# Designing a Minibinder for a Streptomyces Helix-Turn-Helix Regulator

The target is a helix-turn-helix transcriptional regulator from Streptomyces, a member of a family that typically binds DNA. The sequence shown may be one domain of it.

Target sequence: MTSPSSSVQEARRALGKRLSEIRLEAGLTKRALANSLGWHESKCSRFESGTRPPSERDLRAWVLLAVHRARSRISSRRPGASRACTSSGAGWSAPA

The site spans two stretches. The first is a short loop and helix from P4 to I22. The second runs from the loop at P53 to P54 and S55 into a helix reaching R71. Greasy residues (V8, L15, I22, L59, V63, L64, V67) sit among charged ones: R12, R18, R60 and R71 are basic, E10 and E56 acidic.

The binder is a 63-residue minibinder that meets this site with two helices.

Starting design: SDEQIERNRRENRERVAEYERMRQRFVDAGDTDRAEVMRDILTDVHAHIRRGAAEEAAERAAQ

A model of the two together, with the target as the first chain:
């Protein structure tokens, strides 16, 4: 099935995937982000799925909030990121 | 139809132009983190638009 509009939908889905990544980096659930922006959770779901592209205002609000929260959360308290892998014979048994 | 295809393409171009203006506003404000996020978004969206155009051209050539 060849549809010229499928490339439009793929672009919208790529945007939605990026929005989901930005939200997750901020440590926000869809509900928490929606509550902070005054939206119903379904609006977040539609943007992330690519069902509806966000307006300029909606995208700006998303990016302003999520990046701010990610910076605040990461810079004030960062869990130890040291990979203290005590190597012991090629490490873990991965196949199970 | 050709009109529907062109409308969808115009909508995508207009949306991308809005996002590019937003990226520039973050750059102008010195908000490099948000500007980088917008750049990443625009890169992904443009890649999908280019792939779609290539698929449409290949479909035309096959008919």
């Amino acid at each position: 099935m060849t549809s010229p509009s499928s490339s439009v939908q793929e672009a919208r889905r790529a945007l939605g995937k990026r929005l989901s990544e930005i939200r997750l980096e901020a440590g926000l659930t869809k509900r928490a982000l929606a509550n902070s922006l005054g939206w119903h959770e379904s609006k977040c779901s539609r943007f992330e799925s690519g069902t509806r592209p966000p307006s300029e205002r909606d995208l700006r609000a998303w990016v302003l909030l999520a990046v701010h929260r990610a910076r605040s959360r990461i810079s004030s308290r960062r869990p130890g990121a040291s990979r203290a892998c005590t190597s012991s014979g090629a490490g873990w048994s991965a196949p199970a | 139809s050709d009109e529907q295809i062109e409308r969808n393409r115009r909508e995508n171009r207009e949306r991308v132009a809005e996002y590019e203006r937003m990226r520039q506003r973050f750059v102008d404000a010195g908000d490099t983190d948000r500007a980088e996020v917008m750049r990443d978004i625009l890169t992904d969206v443009h890649a999908h638009i280019r792939r779609g155009a290539a698929e449409e051209a290949a479909e035309r050539a096959a008919q």

Structures and outcomes alike are computed, judged at the modelled interface, and not measured. Each candidate is compared with the working design, which changes only when a candidate is predicted to beat it.

## Y19F

I only have budget for variants that improve binding. Does Y19F qualify? It doesn't; predicted binding goes down. In the working design, Y19 on the binder's first helix packs on the target's L15 and L59 and hydrogen-bonds to the backbone of P54. F19 has no settled position in the model. Phenylalanine lacks the hydroxyl, so losing that polar group is a likely reason.

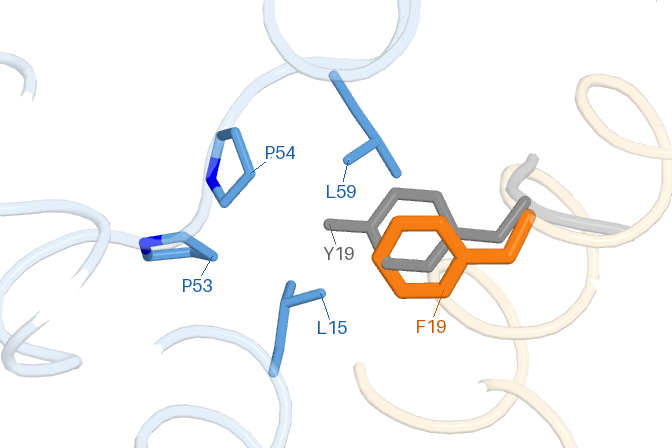
Close-up of Y19F laid onto the earlier design's pose, with target residues L15, P53, P54 and L59; old side chain gray, new one orange, target blue. Each close-up shows one of several predicted models, with close polar atoms joined by dashes; the text follows the consensus of the predictions, so the two can differ.

## I41M/H48R

Is I41M/H48R a neutral change as far as binding goes? No, it's predicted to be strongly detrimental. Both residues are on the second helix: I41 packs on target L15 and R18, H48 on E10, A11 and A14. Neither replacement is placed reliably. Arginine is long and charged, perhaps a poor swap beside two alanines, but the pair can't be separated.

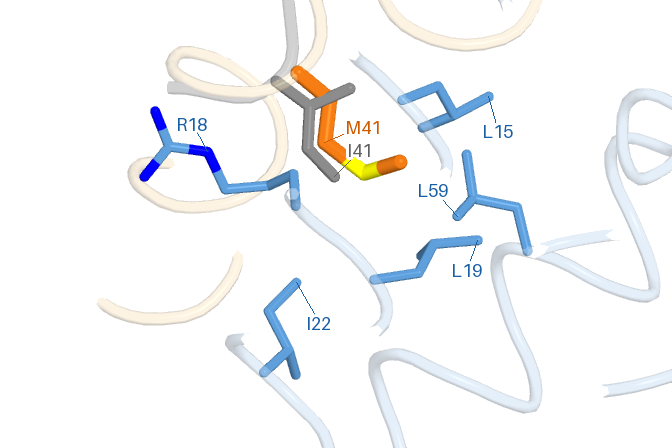
Close-up of I41M laid onto the earlier design's pose, with target residues L15, R18, L19, I22 and L59.

## Y19L/M22N

Tell me whether Y19L/M22N affects how the binder binds the target. It seems to: predicted binding weakens greatly. Y19 brings its ring and hydroxyl to L15, L59 and P54, while M22, one helical turn on, packs on E56, L59 and R60. Neither new side chain settles in the model. Leucine is greasy but has no hydroxyl, and asparagine puts a polar group where methionine lay against L59; either could contribute.

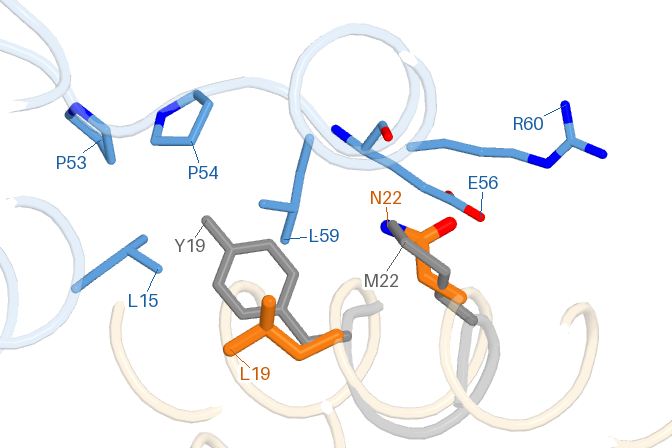
Close-up of Y19L and M22N laid onto the earlier design's pose, with target residues L15, P53, P54, E56, L59 and R60.

## M22I/G52A

Could you say whether M22I/G52A is a favourable change for binding the target? Yes, very favourable by prediction, and both mutations enter the working design. I22 still packs on E56 and L59, though no longer on R60. On the second helix, G52 hardly meets the target, whereas A52 packs on S7. Elsewhere, binder R21 gains a salt bridge with E56 and N12 a hydrogen bond to S7, while Y19 loses its bond to P54. Isoleucine keeps the greasy contact and alanine adds a small one, but the credit stays shared.

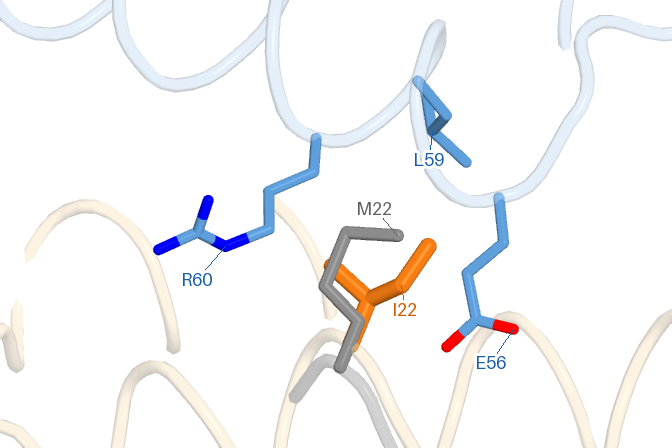
Close-up of M22I, with target residues E56, L59 and R60.

## F26Y/I49F

What happens to binding in the F26Y/I49F variant? It likely goes down, by a lot. F26 on the first helix packs on target V63 and L64; I49 on the second packs on A11. Both new rings lack a dependable position. Tyrosine may bring an unwelcome hydroxyl to a greasy patch, and phenylalanine is bulkier than isoleucine, but the model doesn't say which matters more.

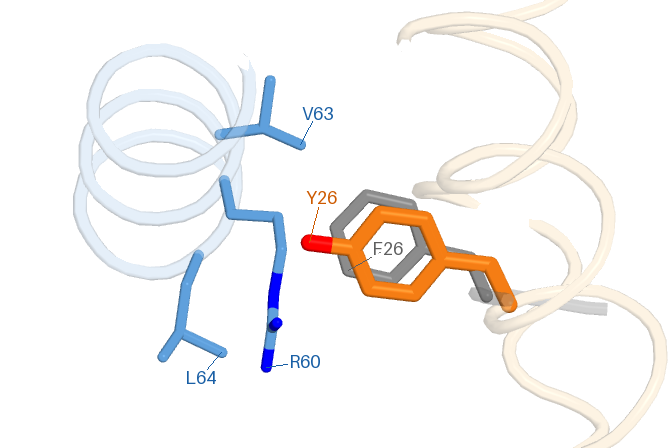
Close-up of F26Y, with target residues R60, V63 and L64.

## I22Y

I only have budget for variants that improve binding. Does I22Y qualify? It doesn't; predicted binding drops sharply. I22 packs on E56 and L59, and Y22 finds no reliable place there. This mutation stands alone, so the loss belongs to it. A large ring probably doesn't suit a spot that takes a compact aliphatic chain.

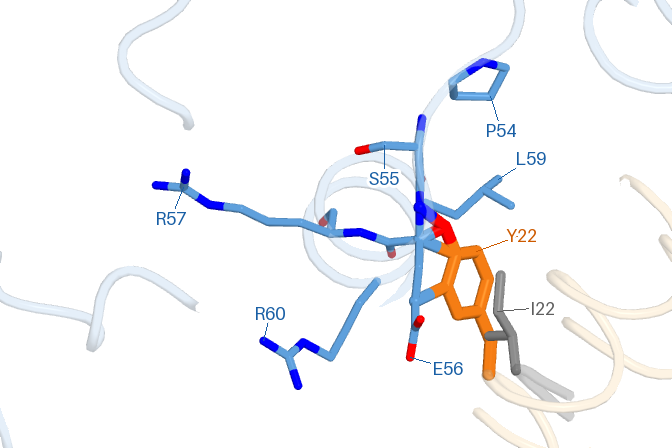
Close-up of I22Y, with target residues P54, S55, E56, R57, L59 and R60.

## H48G

Is H48G a neutral change as far as binding goes? No, it's predicted to be beneficial, and it joins the working design. H48 packs on target E10 and A14; G48 only grazes E10. In exchange, V45 now packs on L15 and V37 on V63, although D44 comes near the target's E21, a like charge. Removing the bulky ring may let neighbouring greasy side chains pack better.

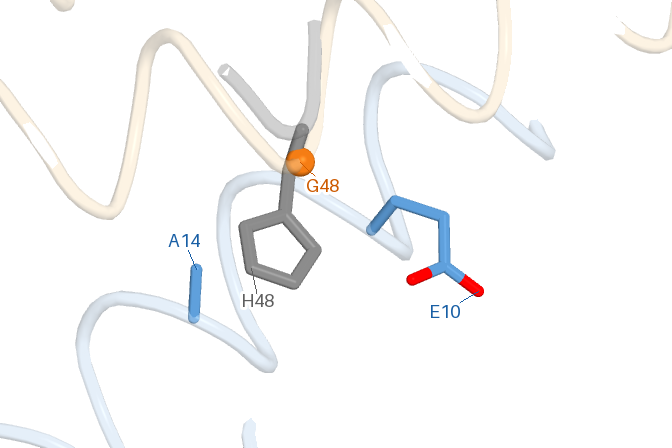
Close-up of H48G, with target residues E10 and A14.

## N12D/E18D

Tell me whether N12D/E18D affects how the binder binds the target. It seems to: predicted binding weakens greatly. Both are on the first helix. N12 hydrogen-bonds to S7 and packs on V8, and D12 holds no steady contact. E18 packs on E56 and bonds to its backbone; D18 still packs there, as a like charge, without that bond. Binder E11 also loses its salt bridge with R12, and R25 its own with E56. These losses fit the result, though neither mutation can be singled out.

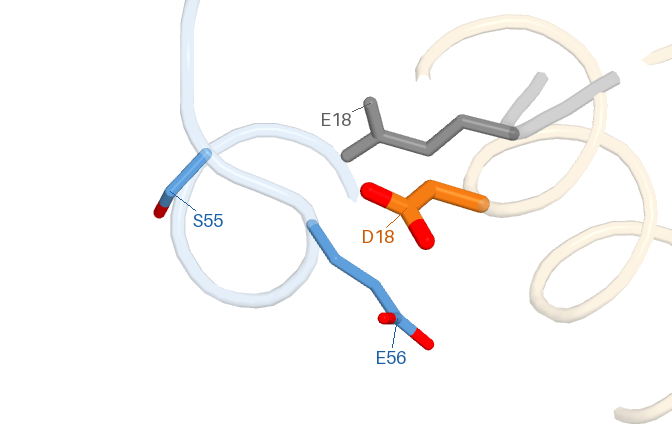
Close-up of E18D, with target residues S55 and E56.

## R34F

Could you say whether R34F is a favourable change for binding the target? No, very unfavourable by prediction. R34, on the second helix, hydrogen-bonds to the backbone of V63 and L64 and packs on V63, L64 and V67. F34 packs on L64, V67, H68 and R71 but leaves V63, and nearby V37 and I41 lose contacts. A rigid ring is probably a poor substitute for a long, flexible chain here.

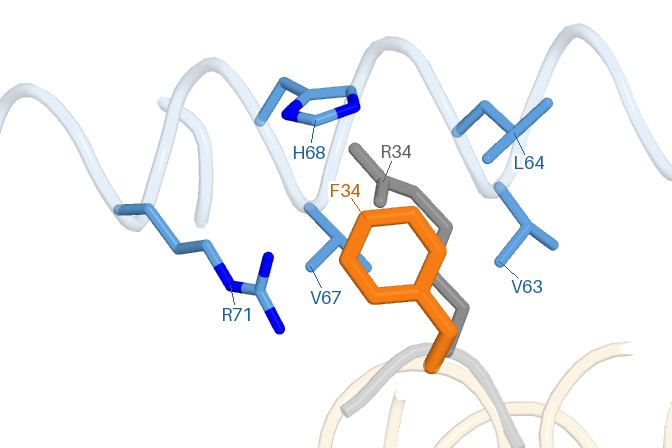
Close-up of R34F, with target residues V63, L64, V67, H68 and R71.

## Y19N/V37T

What happens to binding in the Y19N/V37T variant? It likely goes down, by a lot. Y19 packs on L15 and L59; V37, on the second helix, packs on I22, V63 and V67. Neither replacement is confidently placed. Both are more polar than what they replace, which probably suits these greasy surroundings badly.

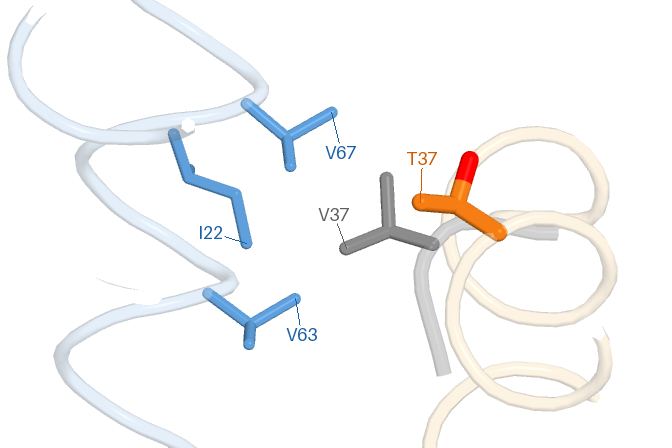
Close-up of V37T laid onto the earlier design's pose, with target residues I22, V63 and V67.

## Y19W/R25N

I only have budget for variants that improve binding. Does Y19W/R25N qualify? It doesn't; predicted binding falls sharply. W19 still packs on L15 and L59, so those contacts don't explain the fall. R25, however, has a salt bridge with E56, and uncharged N25 merely skirts R60. Binder E11 also loses its contacts with V8 and R12. The lost charge pairs are a plausible cause, but tryptophan isn't cleared.

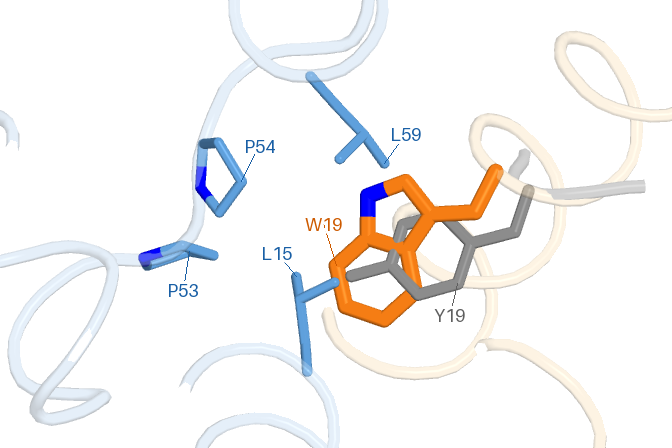
Close-up of Y19W, with target residues L15, P53, P54 and L59.

## R34K

Is R34K a neutral change as far as binding goes? Yes, neutral by prediction, so the working design keeps R34. K34 loses the hydrogen bonds to the backbone of V63 and L64, yet still packs on V63, L64 and V67. Lysine is also long, flexible and positively charged, which may be why it is tolerated where phenylalanine isn't.

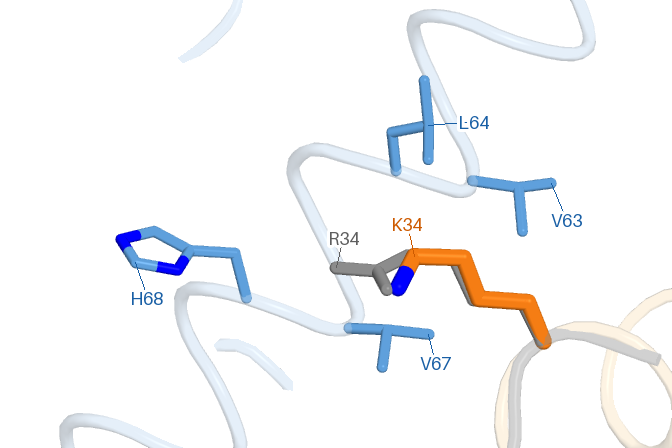
Close-up of R34K, with target residues V63, L64, V67 and H68.

## D40N

Tell me whether D40N affects how the binder binds the target. It doesn't appear to, as far as the prediction shows, and D40 stays. On the second helix, D40 has only a marginal contact with R18, and N40 has the same. With so little contact, the lost charge probably counts for little.

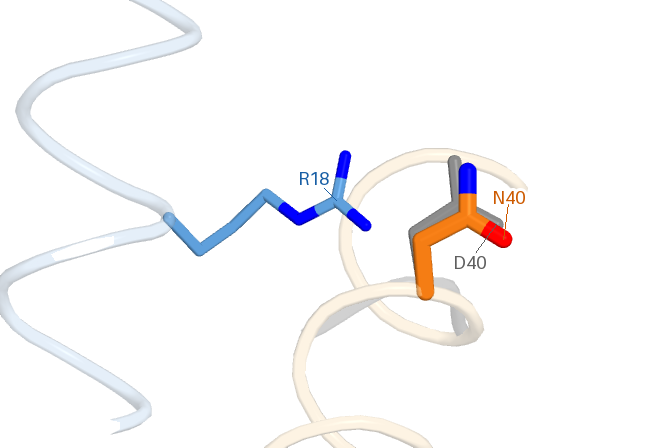
Close-up of D40N, with target residue R18.

## R21K/R25E

Could you say whether R21K/R25E is a favourable change for binding the target? Neutral by prediction, neither favourable nor harmful, so neither mutation is kept. R21 hardly touches E56, while R25 forms a salt bridge with it. In the candidate, K21 takes over that salt bridge, and E25 pairs with R60 despite sitting near E56. One set of charge pairs seems to replace another.

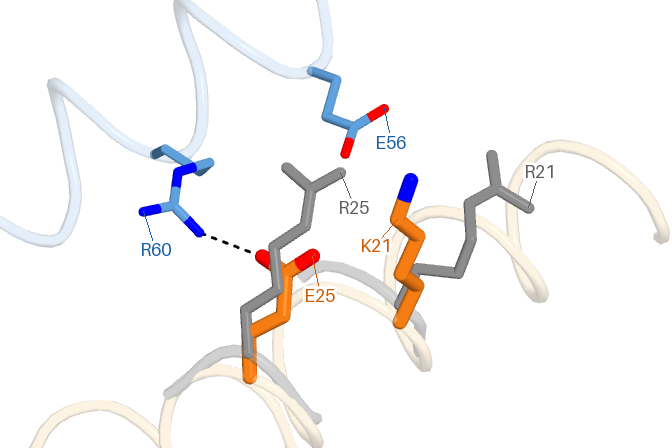
Close-up of R21K and R25E, with target residues E56 and R60.

## R25M/I49F

What happens to binding in the R25M/I49F variant? It likely goes down, by a lot. M25 packs on R60 but gives up the salt bridge with E56. F49 keeps the contact with A11 that I49 makes. Binder E11 and N12 also lose contacts with V8, and E11 its salt bridge with R12. Lost charge pairing may contribute, but the two mutations remain entangled.

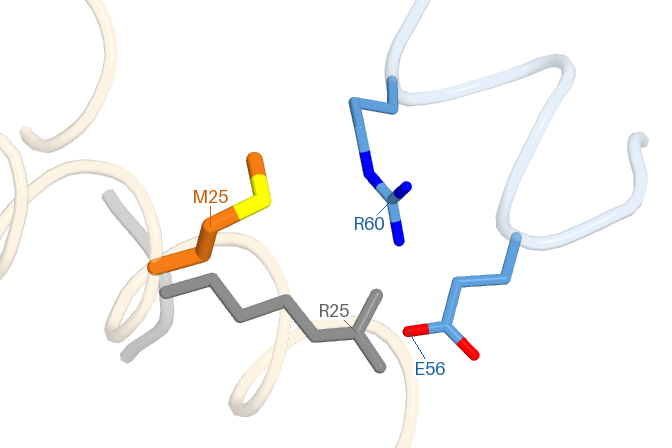
Close-up of R25M, with target residues E56 and R60.

## E11A/I49L

I only have budget for variants that improve binding. Does E11A/I49L qualify? It doesn't; predicted binding falls steeply. E11, on the first helix, packs on V8 and forms a salt bridge with R12; A11 on the binder just brushes V8. L49 packs on A11 of the target and adds S7. The missing salt bridge is the clearest loss, though leucine's share is unknown.

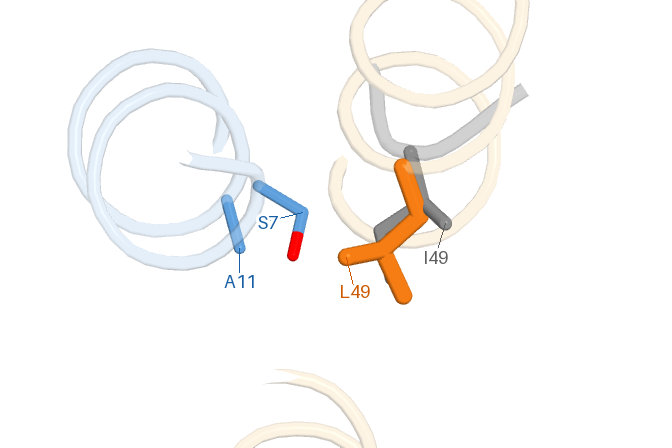
Close-up of I49L, with target residues S7 and A11.

## E18M/D33E

Is E18M/D33E a neutral change as far as binding goes? No, it's predicted to be beneficial, and both mutations enter the working design. E18 lies against E56, like charge to like; M18 packs on S55 and E56 without that clash. On the second helix, E33 keeps D33's packing and salt bridge with R71. R15 also gains a hydrogen bond to the backbone of P54. Relief of repulsion at position 18 is a reasonable inference, not an isolated result.

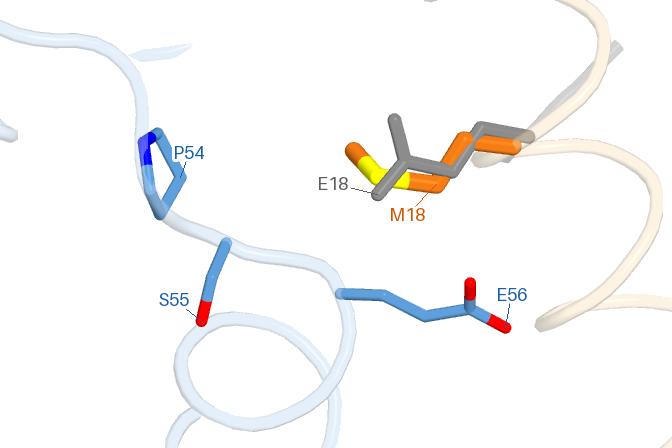
Close-up of E18M, with target residues P54, S55 and E56.

## Y19R/E33Q

Tell me whether Y19R/E33Q affects how the binder binds the target. It seems to: predicted binding weakens greatly, and the working design stands. Y19 packs on L15 and L59, and E33 pairs with R71. Neither replacement settles. Arginine brings charge to a greasy contact, and glutamine lacks the charge to pair with R71; both may hurt.

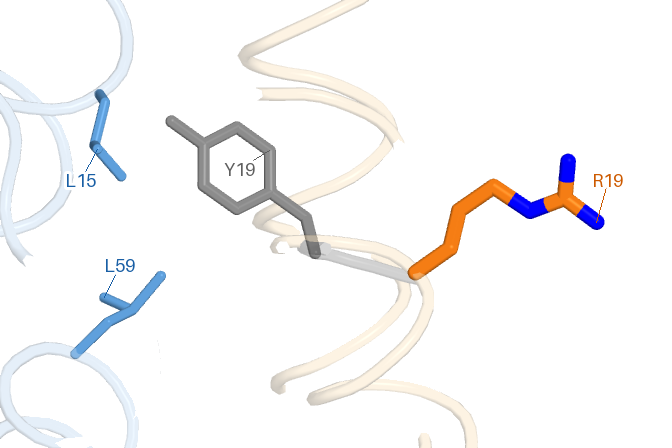
Close-up of Y19R laid onto the earlier design's pose, with target residues L15 and L59.

## The final design

The best design overall carries M22I, G52A, H48G, E18M and D33E, and is predicted to bind far better than the start.

Final design: SDEQIERNRRENRERVAMYERIRQRFVDAGDTERAEVMRDILTDVHAGIRRAAAEEAAERAAQ

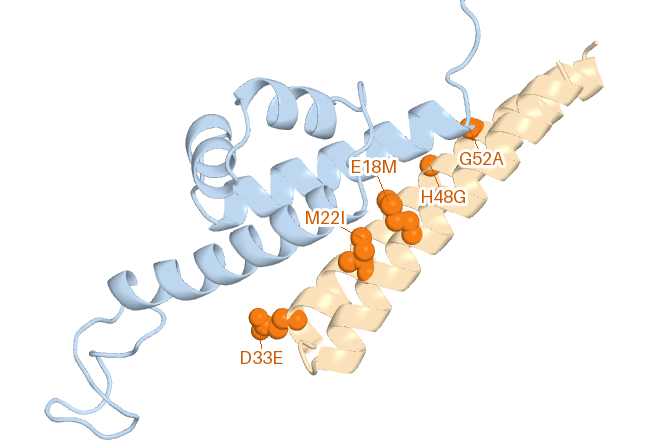
The whole final complex, target pale blue and binder pale orange, with side chains that differ from the start as orange spheres.

## What this target wants from a binder

The predictions favor a greasy core edged with matched charges. On the first helix, Y19 against L15 and L59 is best left alone: phenylalanine alone does worse, and four other replacements fail in pairs. Position 22 favors a compact aliphatic such as isoleucine and rejects tyrosine. F26, V37 and I41 line the greasy surface, and the paired changes tried there all lose.

Around the core, the models favor acids facing the target's arginines: E11 to R12, E33 to R71, D44 to R18. Near E56, a basic residue at 21 or 25 looks useful, while methionine at 18 appears preferable to another acid. Position 34 wants a long, flexible, basic chain; arginine and lysine score alike, phenylalanine far worse.

Where the second helix passes E10, A11 and S7, small residues do well: glycine at 48, and probably alanine at 52. I49 is worth keeping, though its replacements were only tried in company. What to avoid is bulk at position 22, polar groups in the greasy core, and acids crowding E56 without a basic partner. Whether any of these designs really binds remains unknown.